A binder for this site has to satisfy a chemically mixed surface. The target, the UPF0102 protein UX39_C0002G0045 from Candidatus Magasanikbacteria, sets greasy leucines and prolines among polar amides, histidines and a run of arginines, so covering one group risks burying its neighbor without a partner.

The target sequence: MAQGGNTKLTLGRWGEEQAAHYIRGLGFNVLERNFFARVGELDIVAQRHGVLNFFEVKTRRNASHGTHESVTAGKRHRFACAVRVYLQRRRVPHDHPCQCGVITVVGFPGGPCAITLWYLSTFDLTWF

The starting nanobody: EVQLVESGGGLVQAGGSLRLSCVASGISIDGDFMAWYRQPPGNERDWVATIYGDSTAYADSVKGRFTVSRDNAKNTLYLQMNSLEPEDTATYYCWDLFYSIWGQGTLVTVSS

Co-folded model of the target and the binder:
Amino acid sequence: MAQGGNTKLTLGRWGEEQAAHYIRGLGFNVLERNFFARVGELDIVAQRHGVLNFFEVKTRRNASHGTHESVTAGKRHRFACAVRVYLQRRRVPHDHPCQCGVITVVGFPGGPCAITLWYLSTFDLTWF
Amino acid sequence: EVQLVESGGGLVQAGGSLRLSCVASGISIDGDFMAWYRQPPGNERDWVATIYGDSTAYADSVKGRFTVSRDNAKNTLYLQMNSLEPEDTATYYCWDLFYSIWGQGTLVTVSS
Repeated sequence: MAQGGNTKLTLGRWGEEQAAHYIRGLGFNVLERNFFARVGELDIVAQRHGVLNFFEVKTRRNASHGTHESVTAGKRHRFACAVRVYLQRRRVPHDHPCQCGVITVVGFPGGPCAITLWYLSTFDLTWF
Repeated sequence: EVQLVESGGGLVQAGGSLRLSCVASGISIDGDFMAWYRQPPGNERDWVATIYGDSTAYADSVKGRFTVSRDNAKNTLYLQMNSLEPEDTATYYCWDLFYSIWGQGTLVTVSS
């Protein structure tokens, strides 16, 4: 819902902006946002030291209701498939250094904002 | 129409230097995420160096000897290669992430 006549931001869009600012503070450059494939999505594609980083952003208003925020094997699979589609479309060689992660944003516009970055293990990525 | 064209390869003695160029046409490479790769004879392509804006990164095997740079006015990516070794013998390719294109390559041969 709009406030003060300004452009309304969904919680998800707000969370993605916070995540982008957060990783820029860690030395990343954001290359692309909001890549969609039939099988999944990538919220942020970034680089640091020549390594391509693929991030999914999860936003929620508070941490006390995180049980439905548990990432299922199916959700990780869809994210991994989206990464594979991205690599194919951009013609990225298989041996280019890459990492995958999840950024959790807890908060809301005008309120507190807590951000955590979690890297996925290579075990989680071997399925794609 | 849209293409990347590498040049500057050739035969050079070990310890020597070469400067490779990658000229883009039909697109602007200003600020793009771009990389140099090389394919040694009989081997797979290996990452060499990456540039994005002013940020650069190098494979360990070339760090300190190779420098990637870009001249936006000439729409050209460069790879300065110093202290060349026979192991650097390869076809060198440039690649642009945003436009998803590769050049056709330029051969570098380093003699011992």

Numbering runs sequentially along each chain, not by an antibody scheme. All structures here are modelled, and effects on binding are computed from them rather than measured. Each step edits the nanobody's parent sequence, the best design up to that point.

## Step 1: Y52I

In CDR2, the binder's Y52 lies against target N29, L31 and Q47. Can isoleucine stand in for its ring?

The edit is predicted to weaken binding, and the parent sequence stays. The variant has no reliable modelled placement, but a branched chain plausibly covers this partly polar patch less well than a flat ring.

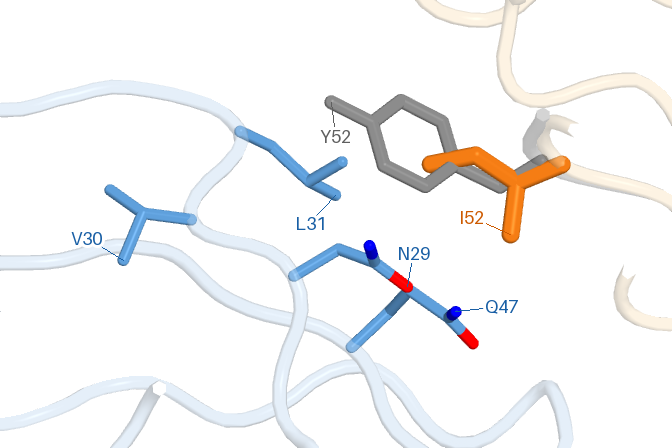
Y52I near target N29, L31 and Q47, with the old side chain gray, the new one orange and target residues blue. The close-ups each come from a single predicted structure, whose polar contacts are dashed; some don't hold up in repeat predictions, and the text doesn't count them.

## Step 2: Y52R

What if arginine, long and able to donate hydrogen bonds, takes over Y52's place against target N29, L31 and Q47?

Binding is predicted to weaken greatly, and again the complex is too uncertain to read. A flexible, charged chain may be a poor cover for the target's leucine.

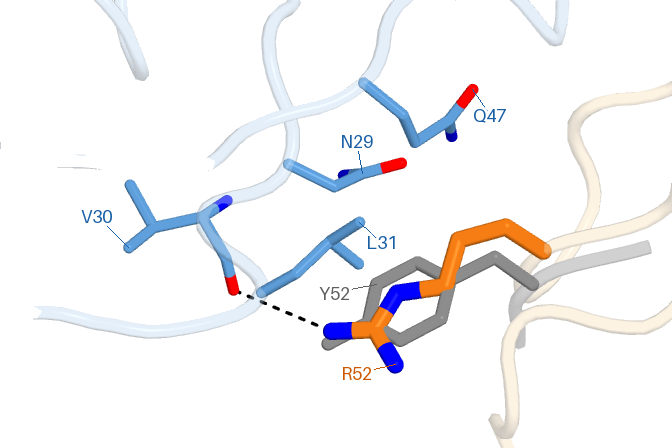
Y52R beside target N29, V30, L31 and Q47.

## Step 3: W95F and L97W

In CDR3, W95 hydrogen-bonds to the backbone of target R90 and R91 and touches V92, while L97 rests on target Y86 and R90. What happens when one shrinks and the other grows?

The pair is predicted to weaken binding sharply, leaving no trustworthy arrangement. Phenylalanine lacks tryptophan's NH donor, and the new tryptophan may be too bulky, but the effects cannot be separated.

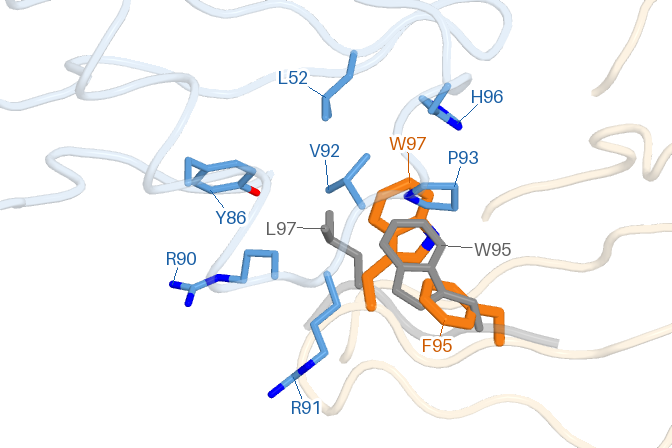
W95F and L97W with target Y86, R90, R91 and V92.

## Step 4: S55D

The binder's S55, in CDR2, hydrogen-bonds to target Q47. How does a carboxylate fare there?

It is predicted to strengthen binding, so S55D enters the parent sequence. D55 keeps the bond to Q47, nestles against target H49 and hydrogen-bonds to both its side chain and backbone. Binder F33 also gains contact with target G50. Aspartate's branched pair of oxygens probably gathers donors that a single hydroxyl cannot.

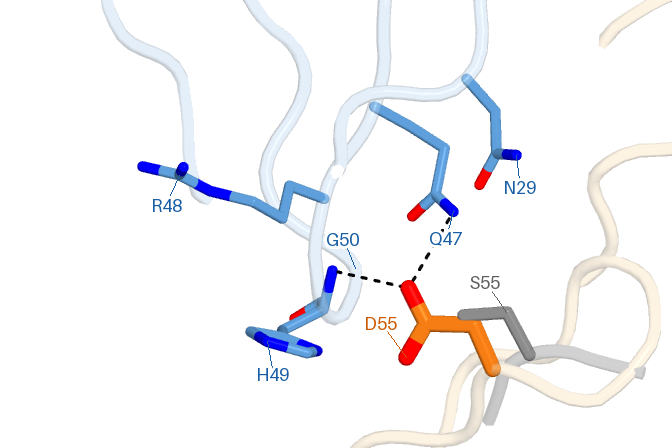
S55D beside target Q47, H49 and G50.

## Step 5: S100F

S100, in CDR3, hydrogen-bonds to the backbone of target R89 and touches R90. Would an aromatic ring suit these arginines?

Predicted binding is much weaker, and the edit is dropped. No dependable structure emerges. Although rings can stack with arginine, there may be too little room this close to the target's backbone.

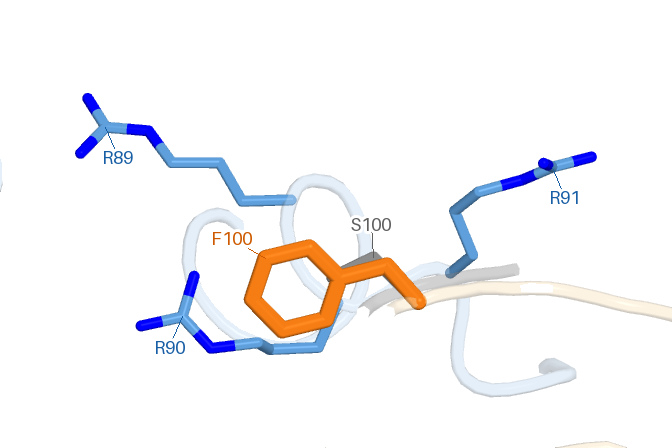
S100F facing target R89, R90 and R91.

## Step 6: A57G and S100A

The binder's A57, in CDR2, touches target H49, and S100 still meets target R89 and R90. What comes of trimming both?

Together the edits are predicted to strengthen binding, and both join the parent sequence. G57 only grazes target H49 and G50. A100 gives up the hydrogen bond and sits against target R90 and R91, where a methyl may suit the arginines' hydrocarbon stems. Neither edit can be credited alone.

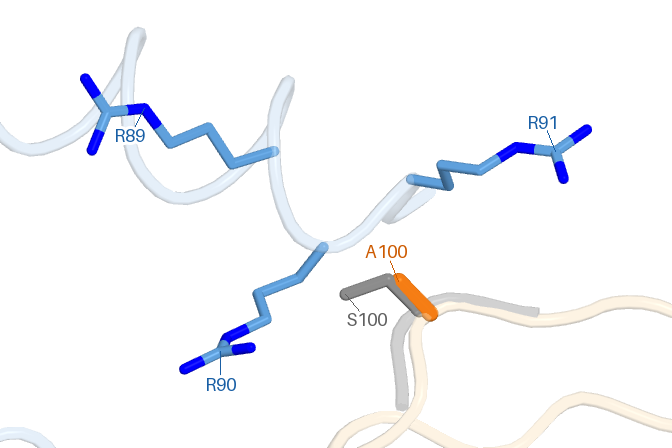
S100A next to target R89, R90 and R91.

## Step 7: L97Y

In the current parent sequence, L97 leans on target R90. What does tyrosine's longer reach do?

It is predicted to weaken binding considerably and is not kept. Y97 touches target L31, Y86 and R90 and hydrogen-bonds to Y86, but binder F33 loses target H96, and binder F98 loses target L31. The ring seems to make its contacts at its neighbors' expense.

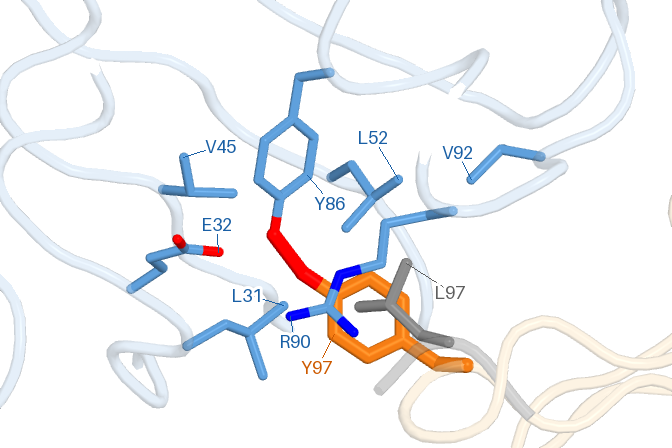
L97Y among target L31, Y86 and R90.

## Step 8: T50Y and T56H

In CDR2, T50 sits against target G50, and T56 just brushes target H49. How does this target loop receive rings at both positions?

A large loss of binding is predicted, so neither is retained. Binder Y50 reaches target H49 and G50, while H56 finds no lasting partner. Binder F33 loses target L52, and binder Y37 and W47 lose their close fit against target H96. Added bulk may shift the binder, though either edit could be responsible.

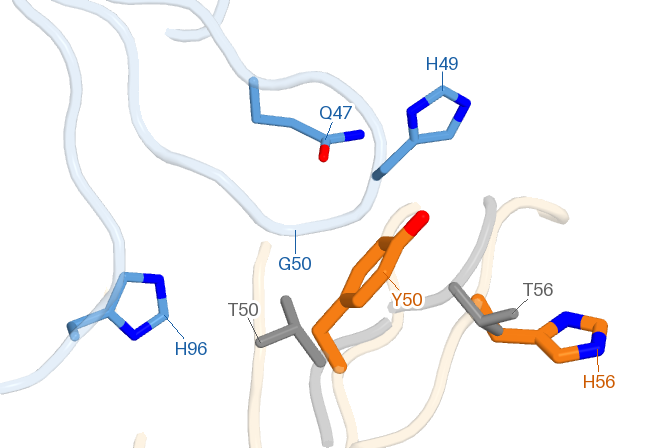
T50Y and T56H near target Q47, H49, G50 and H96.

## Step 9: W95S

The binder's W95 bonds to the backbone of target R90 and R91 and lies against R91 and V92. Can a small hydroxyl do that job?

Serine is predicted to weaken binding severely and is discarded. The model cannot settle on a complex. Serine can donate a hydrogen bond, but probably lacks the indole's reach and surface.

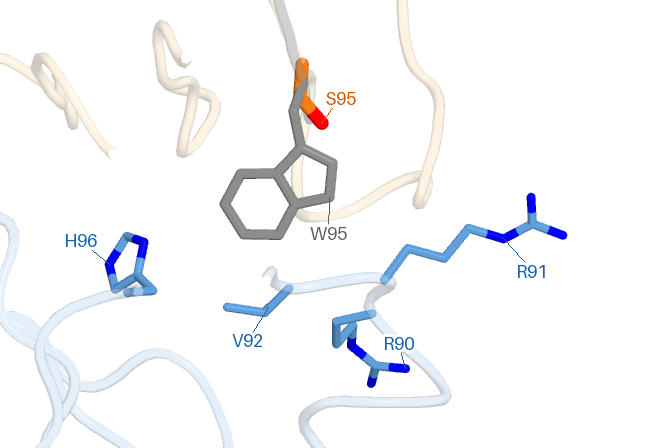
W95S with target R90, R91, V92 and H96.

## Step 10: D55T

The binder's D55 hydrogen-bonds to target Q47 and H49. Is threonine interchangeable with it?

The swap is predicted to weaken binding markedly, so aspartate stays. T55 bonds only to Q47, as serine did. With both hydroxyl residues missing H49, engaging that histidine looks like the source of aspartate's advantage.

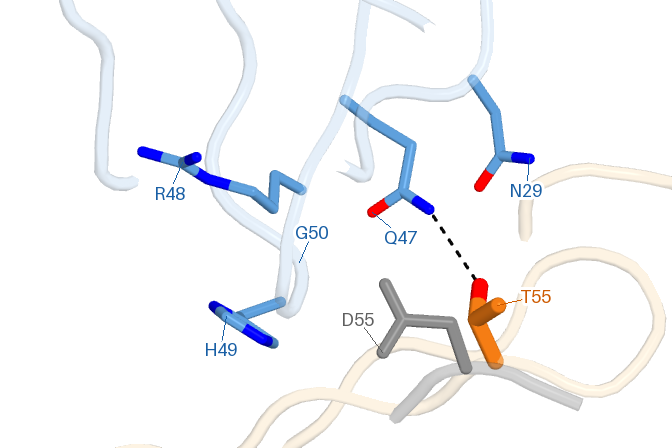
D55T near target Q47, H49 and G50.

## Step 11: F33T and F98Y

F33, in CDR1, spans target L31, Q47, G50, L52 and H96. F98, in CDR3, touches target L31 and uses its backbone to bond to target R90. What follows when both become more polar?

The combination is predicted to weaken binding substantially and is set aside. T33 has only a hydrogen bond to target Q47, and Y98 hardly reaches target R90. Binder D55 and W95 find new contacts, but D55 loses its bond to the side chain of target H49, and binder Y52 and W102 also lose interactions. Removing the central ring is a plausible cause, though F98Y may contribute.

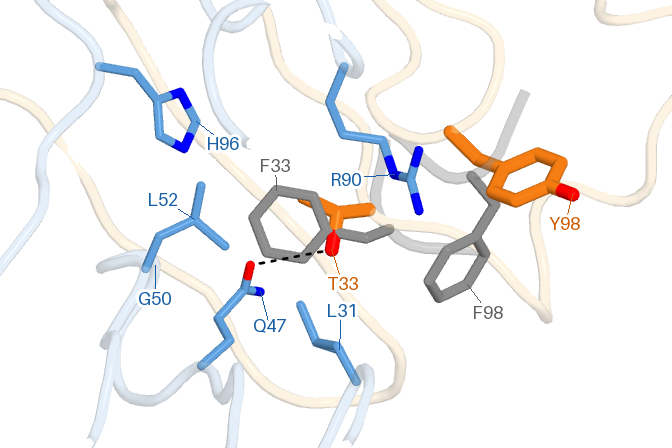
F33T and F98Y with target L31, Q47, L52, R90 and H96.

## Step 12: Y52P and L97N

Y52 covers target N29, L31 and Q47, and L97 touches target R90. How do a rigid proline and a polar amide compare?

Binding is predicted to be far weaker, and the parent sequence stands. P52 makes a backbone bond to target Q47, and N97 bonds to target Y86. Binder D54 and T56 now engage target H49, while D55 loses its hydrogen bonds. Proline may reshape CDR2, but the asparagine's share is unknown.

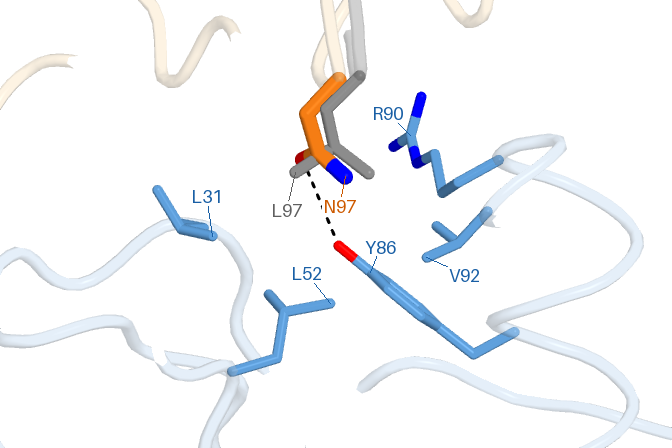
L97N among target L31, Y86, R90 and V92.

## Step 13: F33Y

The binder's F33 touches target L31, Q47, G50, L52 and H96. What difference does a hydroxyl on its tip make?

This edit is predicted to strengthen binding and is carried forward. Y33 keeps all those contacts and adds hydrogen bonds to target H96 and the backbone of target G50, although binder W47 loses touch with H96. The hydroxyl apparently finds polar partners without unseating the ring.

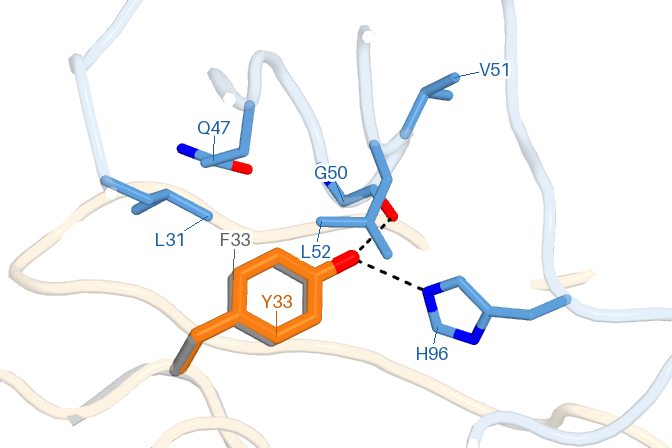
F33Y amid target L31, Q47, G50, L52 and H96.

## Step 14: L97V

L97 still rests on target R90. Does valine, one carbon shorter, serve the same purpose?

It is predicted to weaken binding a great deal, so leucine remains. V97 also touches R90, and the contacts do not explain the difference.

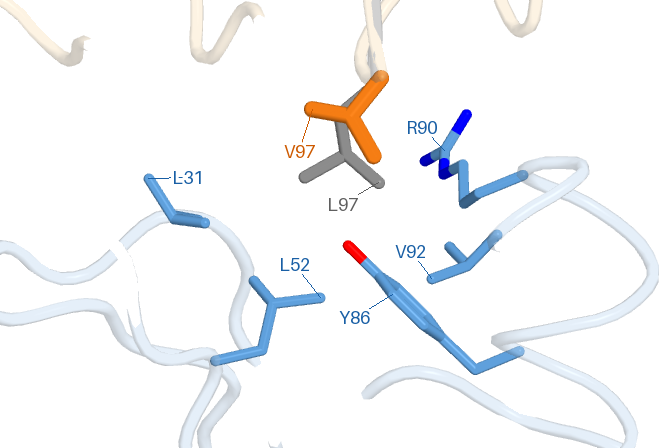
L97V near target Y86, R90 and V92.

## Step 15: A35L

A35, in CDR1, makes only glancing contact with target H96. What would leucine do in that space?

The prediction is much weaker binding, and alanine is kept. L35 engages H96 no more closely. Binder W47 gains contact with target G50 and H96, but binder Y33 loses its fit against both and its bond to H96. Leucine probably crowds the tyrosine.

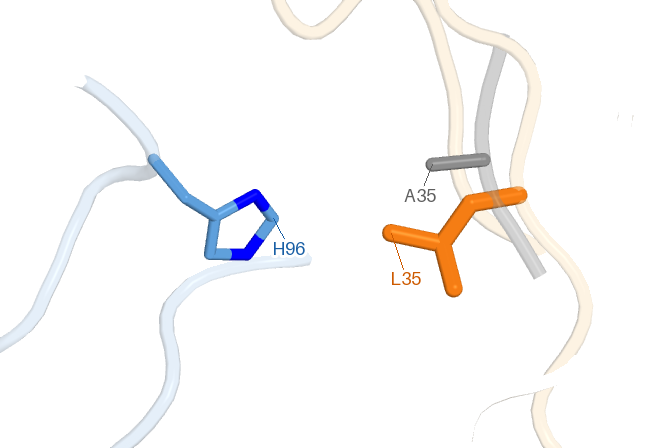
A35L beside target H96.

## Step 16: A35L and A100L

A35 skims target H96, while A100 touches target R90 and R91. What if both become leucine?

This pair is predicted to weaken binding heavily and is left behind, with no credible placement to inspect. Since A35L alone is already costly, the result says little about A100L.

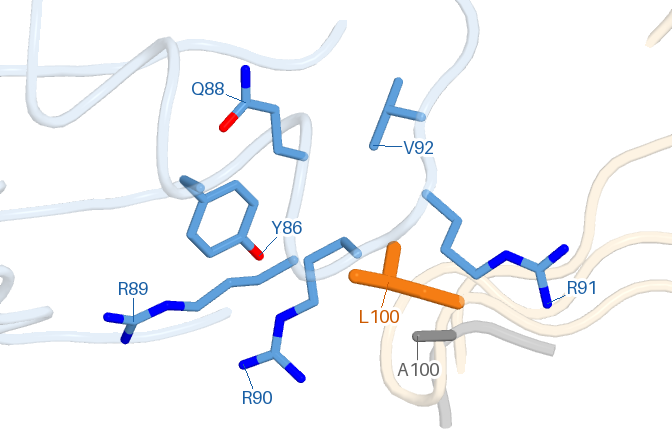
A100L, overlaid on the earlier design's pose, near target R89, R90 and R91.

## Step 17: Y33L

The binder's Y33 spans target L31, Q47, G50, L52 and H96, bonding to G50 and H96. Is a nonaromatic hydrophobe enough?

Leucine is predicted to weaken binding drastically, so tyrosine stays. L33 reaches only target L31 and Q47, and binder D55 loses its bond to the side chain of target H49. A ring seems necessary to bridge the whole patch.

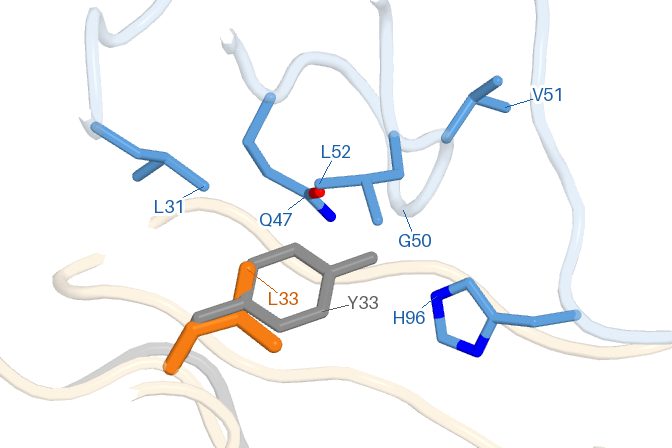
Y33L with target L31, Q47, G50, L52 and H96.

## Step 18: T50L

The binder's T50 meets target G50. How does a larger, nonpolar side chain fit against that glycine?

Predicted binding falls steeply, and threonine is retained. L50 still touches G50, but binder Y33 loses that contact and binder D55 loses its bonds to target H49. As may have happened with tyrosine here, extra bulk appears to disturb the fit against the target loop.

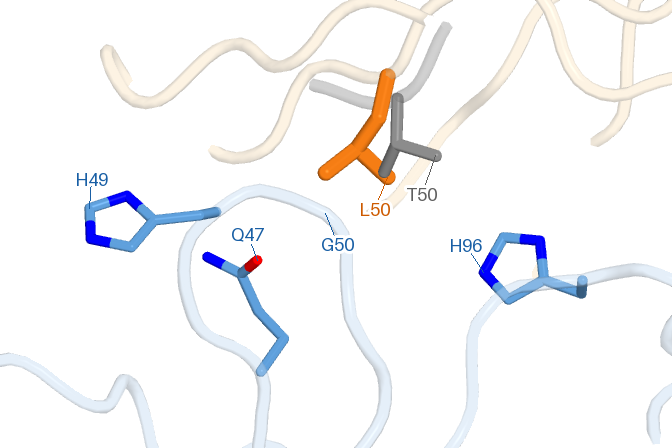
T50L near target Q47, H49, G50 and H96.

## What this target wants

The best design carries F33Y, S55D, A57G and S100A. It is predicted to bind far more strongly than the starting nanobody, with a confidently modelled interface.

Its sequence: EVQLVESGGGLVQAGGSLRLSCVASGISIDGDYMAWYRQPPGNERDWVATIYGDDTGYADSVKGRFTVSRDNAKNTLYLQMNSLEPEDTATYYCWDLFYAIWGQGTLVTVSS

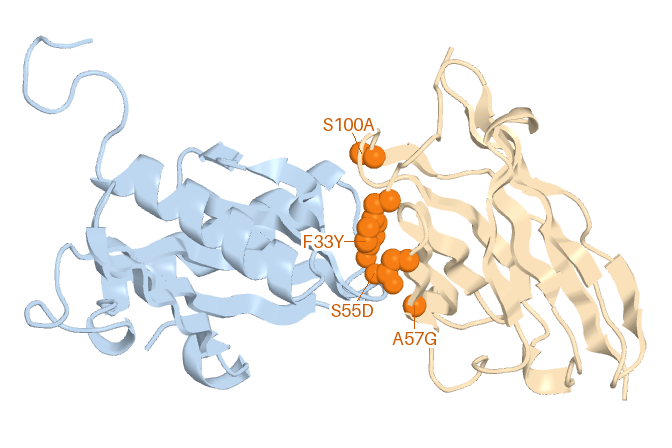
The final complex, with the target pale blue, the binder pale orange and side chains that differ from the start as orange spheres.

The predictions favor tyrosine at binder position 33, its ring spanning target L31, Q47 and L52 and its hydroxyl within reach of G50 and H96. They also favor tyrosine at 52, over target N29, L31 and Q47, and aspartate at 55, accepting hydrogen bonds from target Q47 and H49.

Along the target's R90 to V92 stretch, they favor tryptophan at binder position 95, leucine at 97 and a small residue at 100, where alanine helps at least in company with G57. Binder F98 bonds to target R90, and framework residues Y37, W47 and W102 meet target R91, P93, H96 and P97, though none of these binder positions is tested alone.

The changes to avoid are added bulk at binder positions 35, 50 and 100, and removal of the rings at 33, 52 and 95. New contacts appear to help when the surrounding interface survives, especially the hydrogen bonds to target H49 and the ring's fit against target H96.